# Minibinder design against a bacterial release factor glutamine methyltransferase

The target was a bacterial release factor glutamine methyltransferase, an enzyme that methylates a conserved glutamine in the proteins that end translation. The site was an extended surface made mostly of helices and loops. The starting design, a 68-residue minibinder, lay across it with an N-terminal loop and a long first helix.

Target sequence: MSARQVTTVGAGQGGRAESGAAPTRTSVLAQASDLLQRSGVPSPAHDAEALLLHALATSRSELWANRNASVSEEESARLGRLLEARSRRVPLQHLLGEISFLGAELDIEPGVFVPRPETEGLVAHVLQELGAELAESPARGSILDLGTGTGAIPIAMLLALPEGWTATAIDRCEKAIALAARNARRNGVQERLRLTRADFRDPSLAIDFSPADVLVSNLPYIPSSSIPSLMPEVRDHDPLEALDGGPDGLDAFRAAAVGLPAWLKPGGLLALEIGGDQADRCMELFGPHLAGARVESDLAGTPRVLIGRMRGSRR

Starting binder: MDFSSYYLNDDEYWEYEFLRKKRNFEIQVPFAIIRFFKRLSKGDIDIKEFFKKAFEAILKYLIKFILN

Co-folded model of the target and the binder:
């Protein structure tokens, strides 16, 4: 079809808009994808679609059902600003302002670590481990999350678990605590989640004085020297404190291992996200405290979750 | 170094997303059942209304699945 003439009566889908007319959704999507590809974005087609959906304020099904509809001047301007930012490697999640995390809907803000799909796997393994016991026991328990960020872990767990479950979530970042509180309210679990601004590495830390039934955490585990080579979205836009695990990547794990006997009940469940090359080292740190300790892989087959039950007291 | 979902290309992303949604569904359904029975044992639930809502949710899911 030529763009020379506007003859729209009976025009089929897939026809081009005439020269000077507003561009179609399909053409805008292709241009956005091409721009993001040239900018080095790893998933340019996915990101282009997500940003167009955001700029149009619509669903994926509506987008594709009306793929030949035009994009207005205002919608194009919104998309243009989003594409400009994304082409500078601003994270997609910052531009969308929210994510879905295992049933939770979470606000996302610059300065607070963006939850990863791998961390959904951490929560899924915890829930799977708890499932048989919950079917047979009273529906109560307590969760501790160290370095909660957006609140992703405790919020997703509370949504899945029976109403008698509560969580305590800790972060040293005031902005993270404020965002986690907002996310708890957004998901209706605010009455079951206690948020505390604290640093679990501080020996004088005053945590809730009752040990937890479950300790689940995604601690910083990237070796300091590896941070400069991370993708720009991560290196430049996630807080350093959420990434940096010290020279060997294990500083946060070592601190957690020291505190663990005070934080987790005998028989309580520990689950930690780990780096793909950290299985042996984390097993050395935590295995002596645990019965049945094992490492589970993520969906890509990479070692990702250390999980086990806290041993009883020793004399 | 670790392979992060953050670094996936378009083809890898769509495959990963399918597996992720499948796993999330498989864990969420059993826990919805657990929550139901815990509420039922407390007398906190209208069992007729629960089954009506559960049926509607299942139907909505199936319609979306079929239309995709």
């Amino acid at each position: 079809m030529s763009a020379r003439q506007v003859t729209t009566v009976g025009a089929g889908q897939g026809g081009r808009a005439e020269s000077g007319a507003a561009p179609t959704r399909t053409s805008v999507l292709a241009q956005a994808s091409d721009l993001l590809q040239r900018s080095g974005v790893p998933s340019p087609a996915h990101d282009a679609e997500a940003l167009l959906l955001h700029a149009l304020a619509t669903s994926r099904s509506e987008l594709w059902a009306n793929r030949n509809a035009s994009v207005s001047e205002e919608e194009s301007a919104r998309l243009g600003r989003l594409l400009e930012a994304r082409s500078r490697r601003v994270p997609l999640q910052h531009l969308l302002g929210e994510i879905s995390f295992l049933g939770a809907e979470l606000d996302i803000e610059p300065g607070v670590f963006v939850p990863r799909p791998e961390t959904e796997g951490l929560v899924a393994h915890v829930l799977q481990e708890l499932g048989a016991e919950l079917a047979e026991s009273p529906a109560r328990g307590s969760i501790l999350d160290l370095g909660t960020g957006t609140g992703a872990i405790p919020i997703a767990m509370l949504l899945a678990l029976p109403e008698g479950w509560t969580a305590t979530a800790i972060d040293r970042c005031e902005k993270a605590i404020a965002l986690a509180a907002r996310n708890a309210r957004r998901n209706g679990v605010q009455e079951r989640l206690r948020l505390t601004r604290a640093d679990f590495r501080d020996p004088s830390l005053a945590i809730d004085f009752s040990p937890a039934d479950v300790l689940v955490s995604n601690l910083p585990y990237i070796p300091s020297s590896s941070i400069p080579s991370l993708m720009p979205e991560v290196r430049d836009h996630d807080p350093l404190e959420a990434l940096d695990g010290g020279p060997d990547g294990l500083d946060a794990f070592r601190a957690a291992a020291v505190g663990l006997p005070a934080w987790l009940k005998p028989g309580g469940l520990l689950a930690l996200e780990i780096g793909g090359d950290q299985a042996d080292r984390c097993m050395e740190l935590f295995g002596p405290h645990l019965a049945g300790a094992r490492v589970e892989s993520d969906l890509a087959g990479t070692p990702r979750v250390l999980i086990g039950r806290m041993r009883g007291s020793r004399r | 170094m670790d392979f992060s979902s953050y670094y996936l290309n378009d083809d890898e992303y769509w495959e990963y997303e399918f597996l992720r949604k499948k796993r999330n569904f498989e864990i969420q359904v059993p826990f919805a059942i657990i929550r139901f029975f815990k509420r039922l044992s407390k007398g906190d639930i209208d069992i007729k209304e629960f089954f009506k809502k559960a049926f509607e949710a299942i139907l909505k899911y199936l319609i979306k699945f079929i239309l995709n």

All structures and binding effects here were computed, and would need experiments to confirm them. Each candidate was built from the best design up to that point, called the parent, and compared with it.

## The ends of the binder and the Leu159–Pro162 patch

In a word, the prediction for the first change, K38M, was better. Near the end of the first helix, binder Lys38 had hydrogen-bonded to the backbone of target Leu134 and Ser137. Methionine gave up those bonds but still rested against target Ala139 and Pro162, suggesting that this nonpolar spot suited an uncharged side chain. The candidate became the parent.

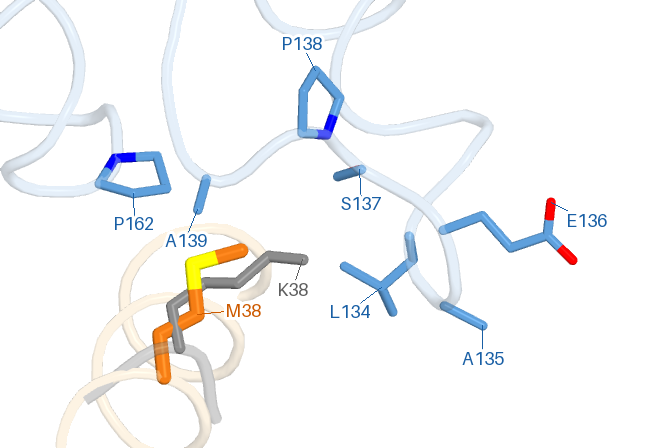
K38M near target Leu134, Ser137, Ala139 and Pro162, with the old side chain gray, the new one orange and target residues blue. Each close-up shows one of several predicted models, with close polar atoms joined by dashes; some don't hold up in repeat predictions, and the text doesn't count them.

Against that parent, D2P with N68S ranked about equally for predicted binding. Binder Asp2 had no stable contact in the parent, whereas proline met target Ile222. At the other terminus, Ser68 lost the backbone hydrogen bond that Asn68 had made to target Arg60. Neither change was kept.

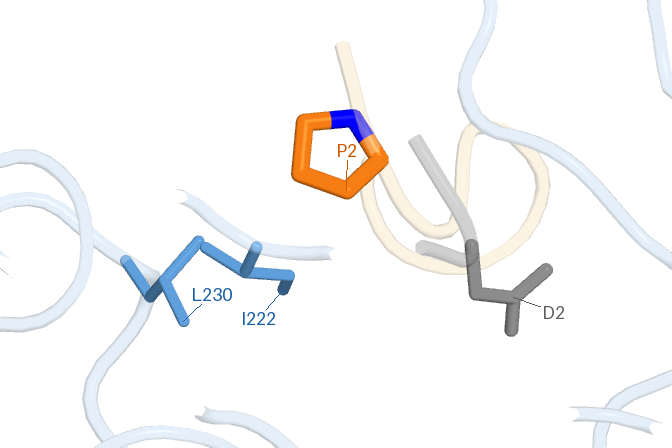
D2P beside target Ile222 and Leu230, with the old binder overlaid on the new pose.

R20K with R35F greatly weakened the modelled association. In the binder's first helix, Lys20 preserved arginine's salt bridge to target Glu120. Phe35, however, lost the hydrogen bonds to the backbone of target Leu159 and Ala160 and touched only Pro162. That made position 35 the likelier cause, although the changes were not separated.

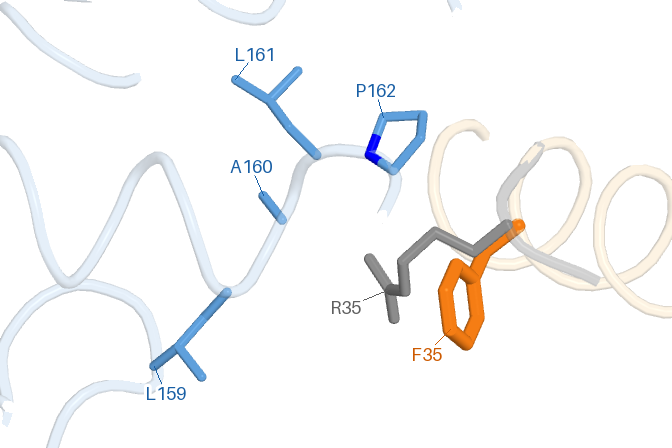
R35F beside target Leu159, Ala160, Leu161 and Pro162.

R35L with N68H looked like a downgrade in the calculations. Binder Leu35 lay against target Leu161 and Pro162 but, like phenylalanine, had no side-chain donor for the neighboring backbone carbonyls. Binder His68 also lost the bond to target Arg60.

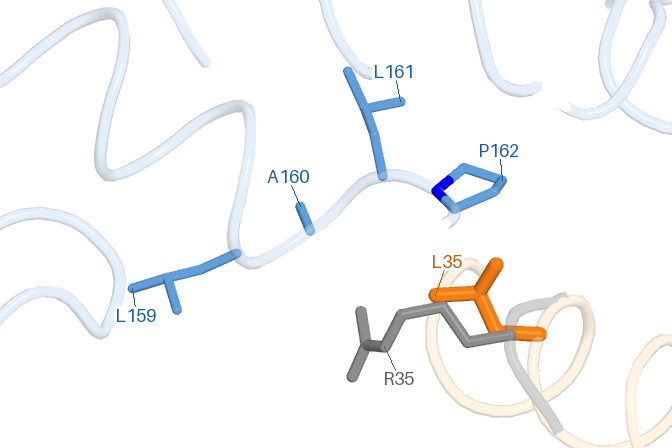
R35L among target residues Leu159 to Pro162.

Predicted binding also deteriorated with F3W and R35L. The larger Trp3 in the binder's opening loop gained packing against target Ile222 and Leu230, while Leu35 again forfeited the backbone bonds. The repetition suggested that hydrophobic contact could not replace arginine's hydrogen bonding.

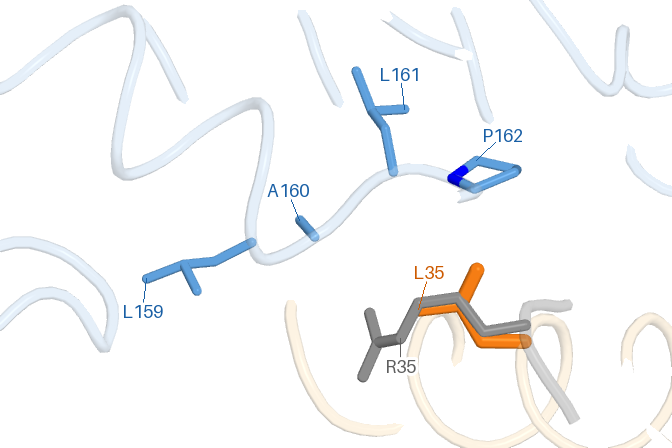
R35L, from the candidate also carrying F3W, near target Leu159 to Pro162.

D10V with R35Y gave a large loss of predicted affinity. No reliable pose emerged, so the new contacts were unknown. Besides removing binder Arg35, the pair removed Asp10, which had hydrogen-bonded to the backbone of target Ala45 and His46 at the start of a helix, a setting that often suits a carboxylate. The parent stayed unchanged through all these candidates.

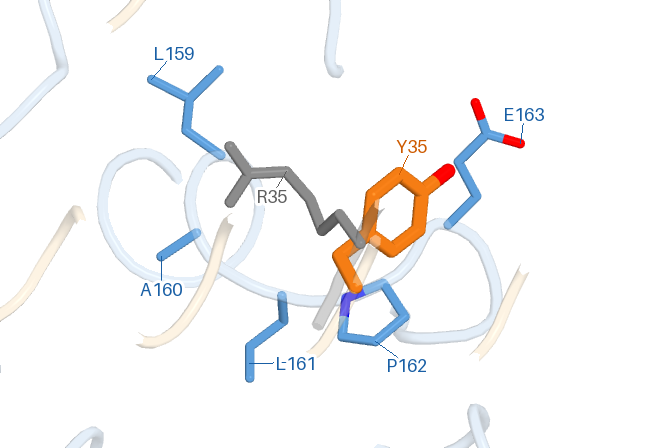
R35Y with target residues Leu159 to Glu163.

## The opening loop and the middle of the first helix

The computed verdict on Y7Q was neutral. Glutamine in the binder's loop leaned on target Met231 as tyrosine had, so an aromatic ring appeared unnecessary there. The change was not adopted.

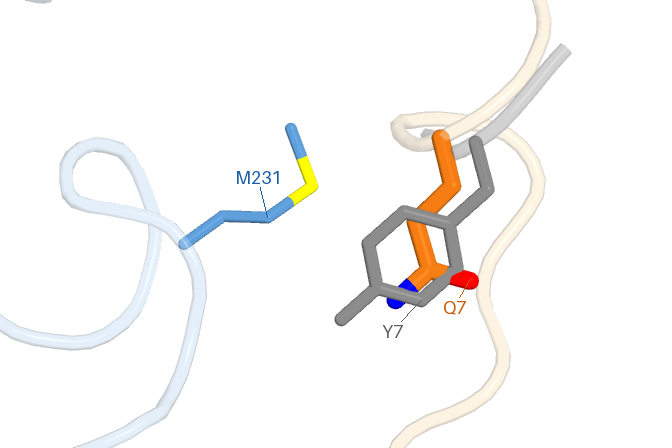
Y7Q next to target Met231.

The candidate combining R20M, I27Y, R39E and N68H ranked far below the parent for predicted binding. Its pose was uncertain, and no single change could be blamed. Binder Met20 could not form the salt bridge to target Glu120, and Tyr27 added bulk where isoleucine had fitted against target Ala124, Leu127 and Gln128. Binder Glu39 may also have been repelled by target Glu163, while His68 replaced the residue bonded to target Arg60.

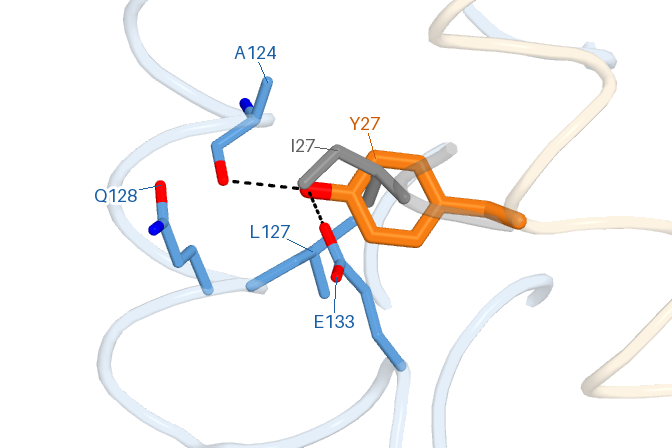
I27Y near target Ala124, Leu127, Gln128 and Glu133.

Together, Y6S and D10L weakened the predicted association. Binder Tyr6 had packed against target Arg116, Met231, Glu233 and Val234, whereas the small serine only grazed Met231. Binder Leu10 lost aspartate's backbone bonds and scarcely reached target Ala45. Either loss could have explained the decline.

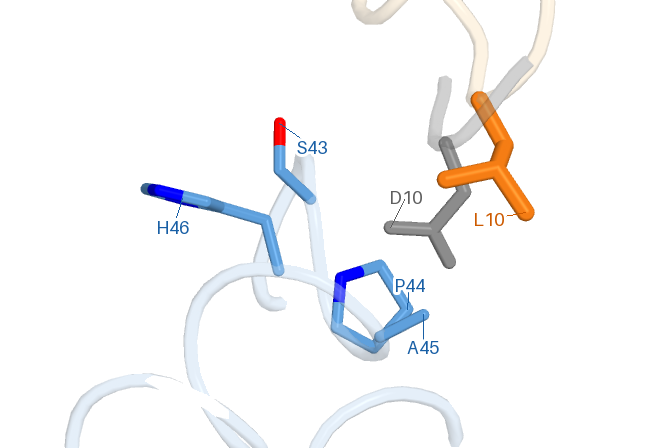
D10L beside target Ser43, Pro44, Ala45 and His46.

R20D alone looked like a severe downgrade computationally. There was no trustworthy pose to inspect, but binder Arg20 had paired with target Glu120 and lain against Leu299. Aspartate was shorter and carried the same charge as that glutamate, so it probably turned an attraction into a repulsion. None of these changes was carried forward.

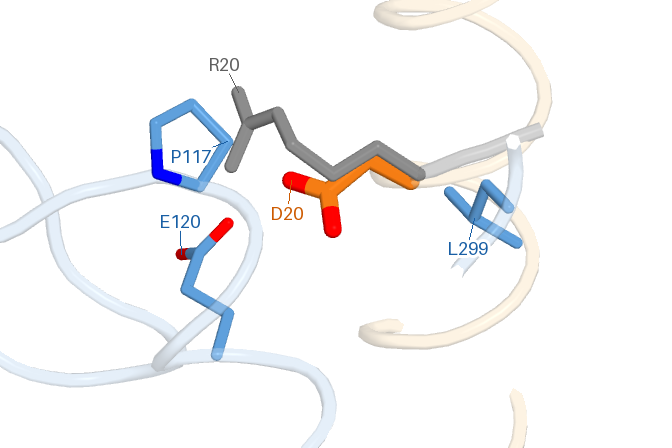
R20D near target Pro117, Glu120 and Leu299.

## The rim of the interface

With R39K and L67D, predicted binding held steady. Binder Lys39 formed a salt bridge with target Glu163, and Asp67, on the second helix, hydrogen-bonded to target Ser61 and lay against Arg60. These polar contacts brought no net benefit, perhaps because water competed for them, and the parent was retained.

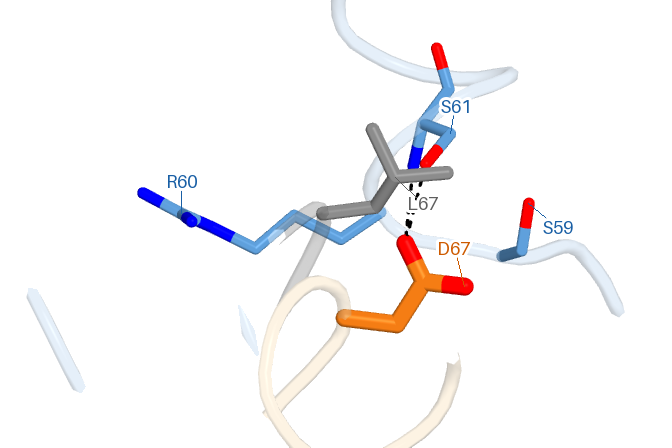
L67D near target Ser59, Arg60 and Ser61, with the old binder overlaid on the new pose.

M1V with D2E also came out level in predicted affinity. Binder Val1 made only glancing contact with the target, as methionine had, while the longer Glu2 reached target Arg304. Again a new salt bridge came without an overall gain, and the pair was dropped.

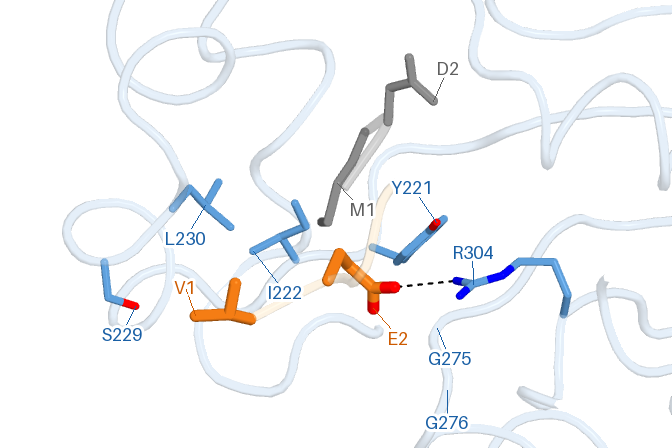
M1V and D2E near target Ile222, Leu230 and Arg304, with the old binder overlaid on the new pose.

For D2P with P30K, the prediction was better. Binder Pro2 made no persistent contact this time. Lys30 replaced a proline that had not engaged the target, hydrogen-bonding to the backbone of target Gly131 and packing against Gly131 and Leu134. Removing a mid-helix proline may also have steadied the binder. Since D2P had earlier appeared in a neutral pair, P30K was the likelier contributor, though it was never tried alone. Both changes entered the parent.

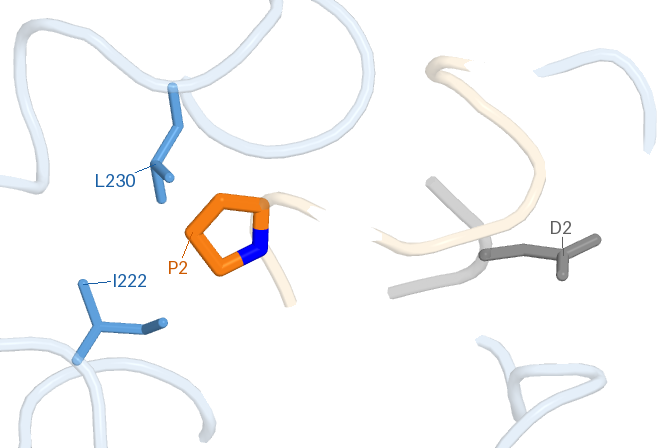
D2P near target Ile222 and Leu230, with the old binder superimposed on the new pose.

## Along the face of the first helix

Y16F with F36N ranked above this parent for predicted binding. Binder Phe16 sat on target Pro117 and Leu299 just as tyrosine had, and position 36 had no lasting target contact before or after. A salt bridge appeared between binder Arg39 and target Glu163, but contacts at the changed positions did not explain the gain. Both changes were carried forward.

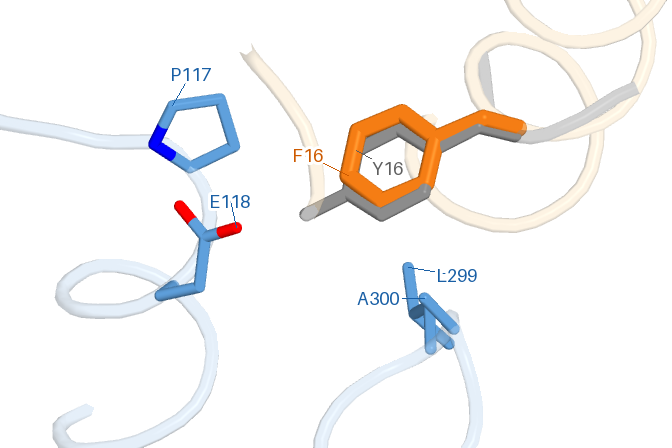
Y16F beside target Pro117, Glu118, Leu299 and Ala300.

F16Y with N24H left the modelled association about the same. The restored binder Tyr16 kept the same partners, hinting that its hydroxyl mattered little. Binder His24 preserved asparagine's hydrogen bond to target Glu120 and its contact with Leu102, and also packed against Glu120. The parent stood.

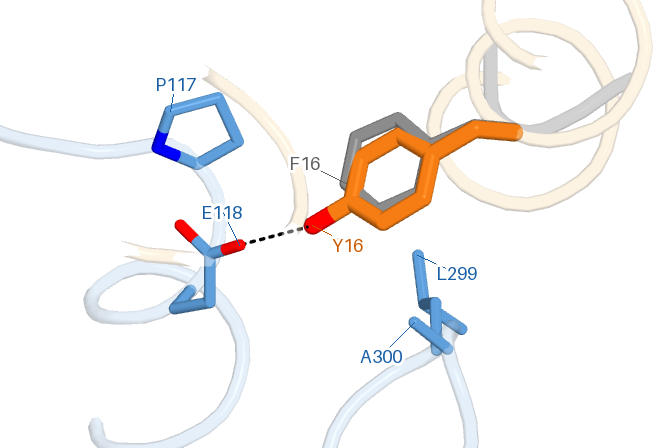
F16Y beside target Pro117, Glu118, Leu299 and Ala300.

N24H with M38V looked like a wash in the calculations. Binder His24 behaved as before. The shorter Val38 no longer reached target Ser137 but still met Ala139 and Pro162, suggesting that a compact hydrophobic residue was enough. This pair was also set aside.

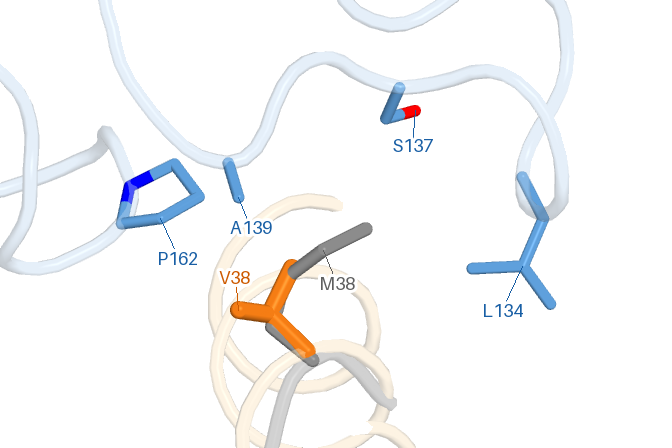
M38V near target Leu134, Ser137, Ala139 and Pro162.

With N9G, Y13L, I27L and M38V, predicted binding improved over the parent. Binder Gly9 remained at the fringe of target Pro42 and Ser43. Leu13 still packed on target His46 but lost tyrosine's hydrogen bond, Leu27 retained only target Ala124, and Val38 again dropped target Ser137. These sparser contacts did not account for the gain, and no one change could be credited. All were kept.

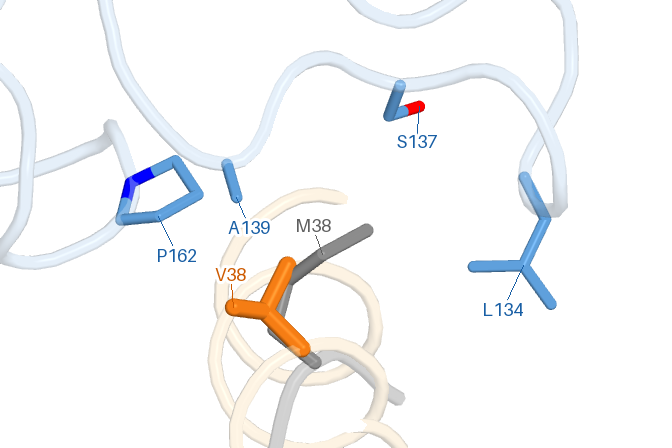
M38V, from the candidate also carrying N9G, Y13L and I27L, near target Leu134, Ser137, Ala139 and Pro162.

## The resulting complex

That last candidate was the best overall, with a confidently modelled interface and predicted binding far better than the start. It differed from the starting design by D2P, N9G, Y13L, Y16F, I27L, P30K, F36N and K38V.

Final binder: MPFSSYYLGDDELWEFEFLRKKRNFELQVKFAIIRNFVRLSKGDIDIKEFFKKAFEAILKYLIKFILN

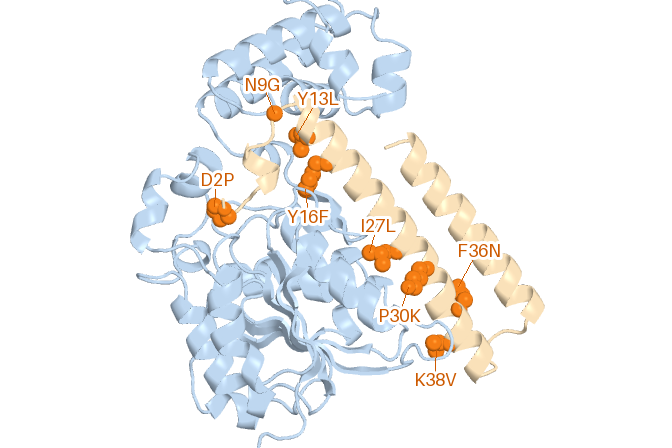
The final complex, with the target pale blue, the binder pale orange and the side chains that differ from the start as orange spheres.

## What the target wants from a binder

The predictions favored polar anchors spaced along the binder's first helix. The clearest was Arg20, positively charged opposite target Glu120, which also engaged binder Arg23 and Asn24. Binder Arg35 bonded to the backbone of target Leu159 and Ala160, and Asp10 to that of target Ala45 and His46. Every candidate replacing Arg35 or Asp10 was predicted to bind worse, although each carried another change.

Around those anchors, the models favored nonpolar packing: an aromatic ring at binder position 16 over target Pro117 and Leu299, leucine or isoleucine at 27 against target Ala124, and methionine or valine at 38 against target Ala139 and Pro162. Lysine at binder position 30, reaching target Gly131, was a probable asset. Binder Tyr6 seemed worth keeping against target Arg116, Met231 and Val234. Binder Phe3, Phe31 and Ile34 also packed broadly in the final model, though their individual contributions were not established.

The predictions argued against an acid at binder position 20 and against trading the hydrogen bonds at 10 or 35 for hydrophobic bulk. They gave little reason to pursue extra polar contacts at the binder's termini.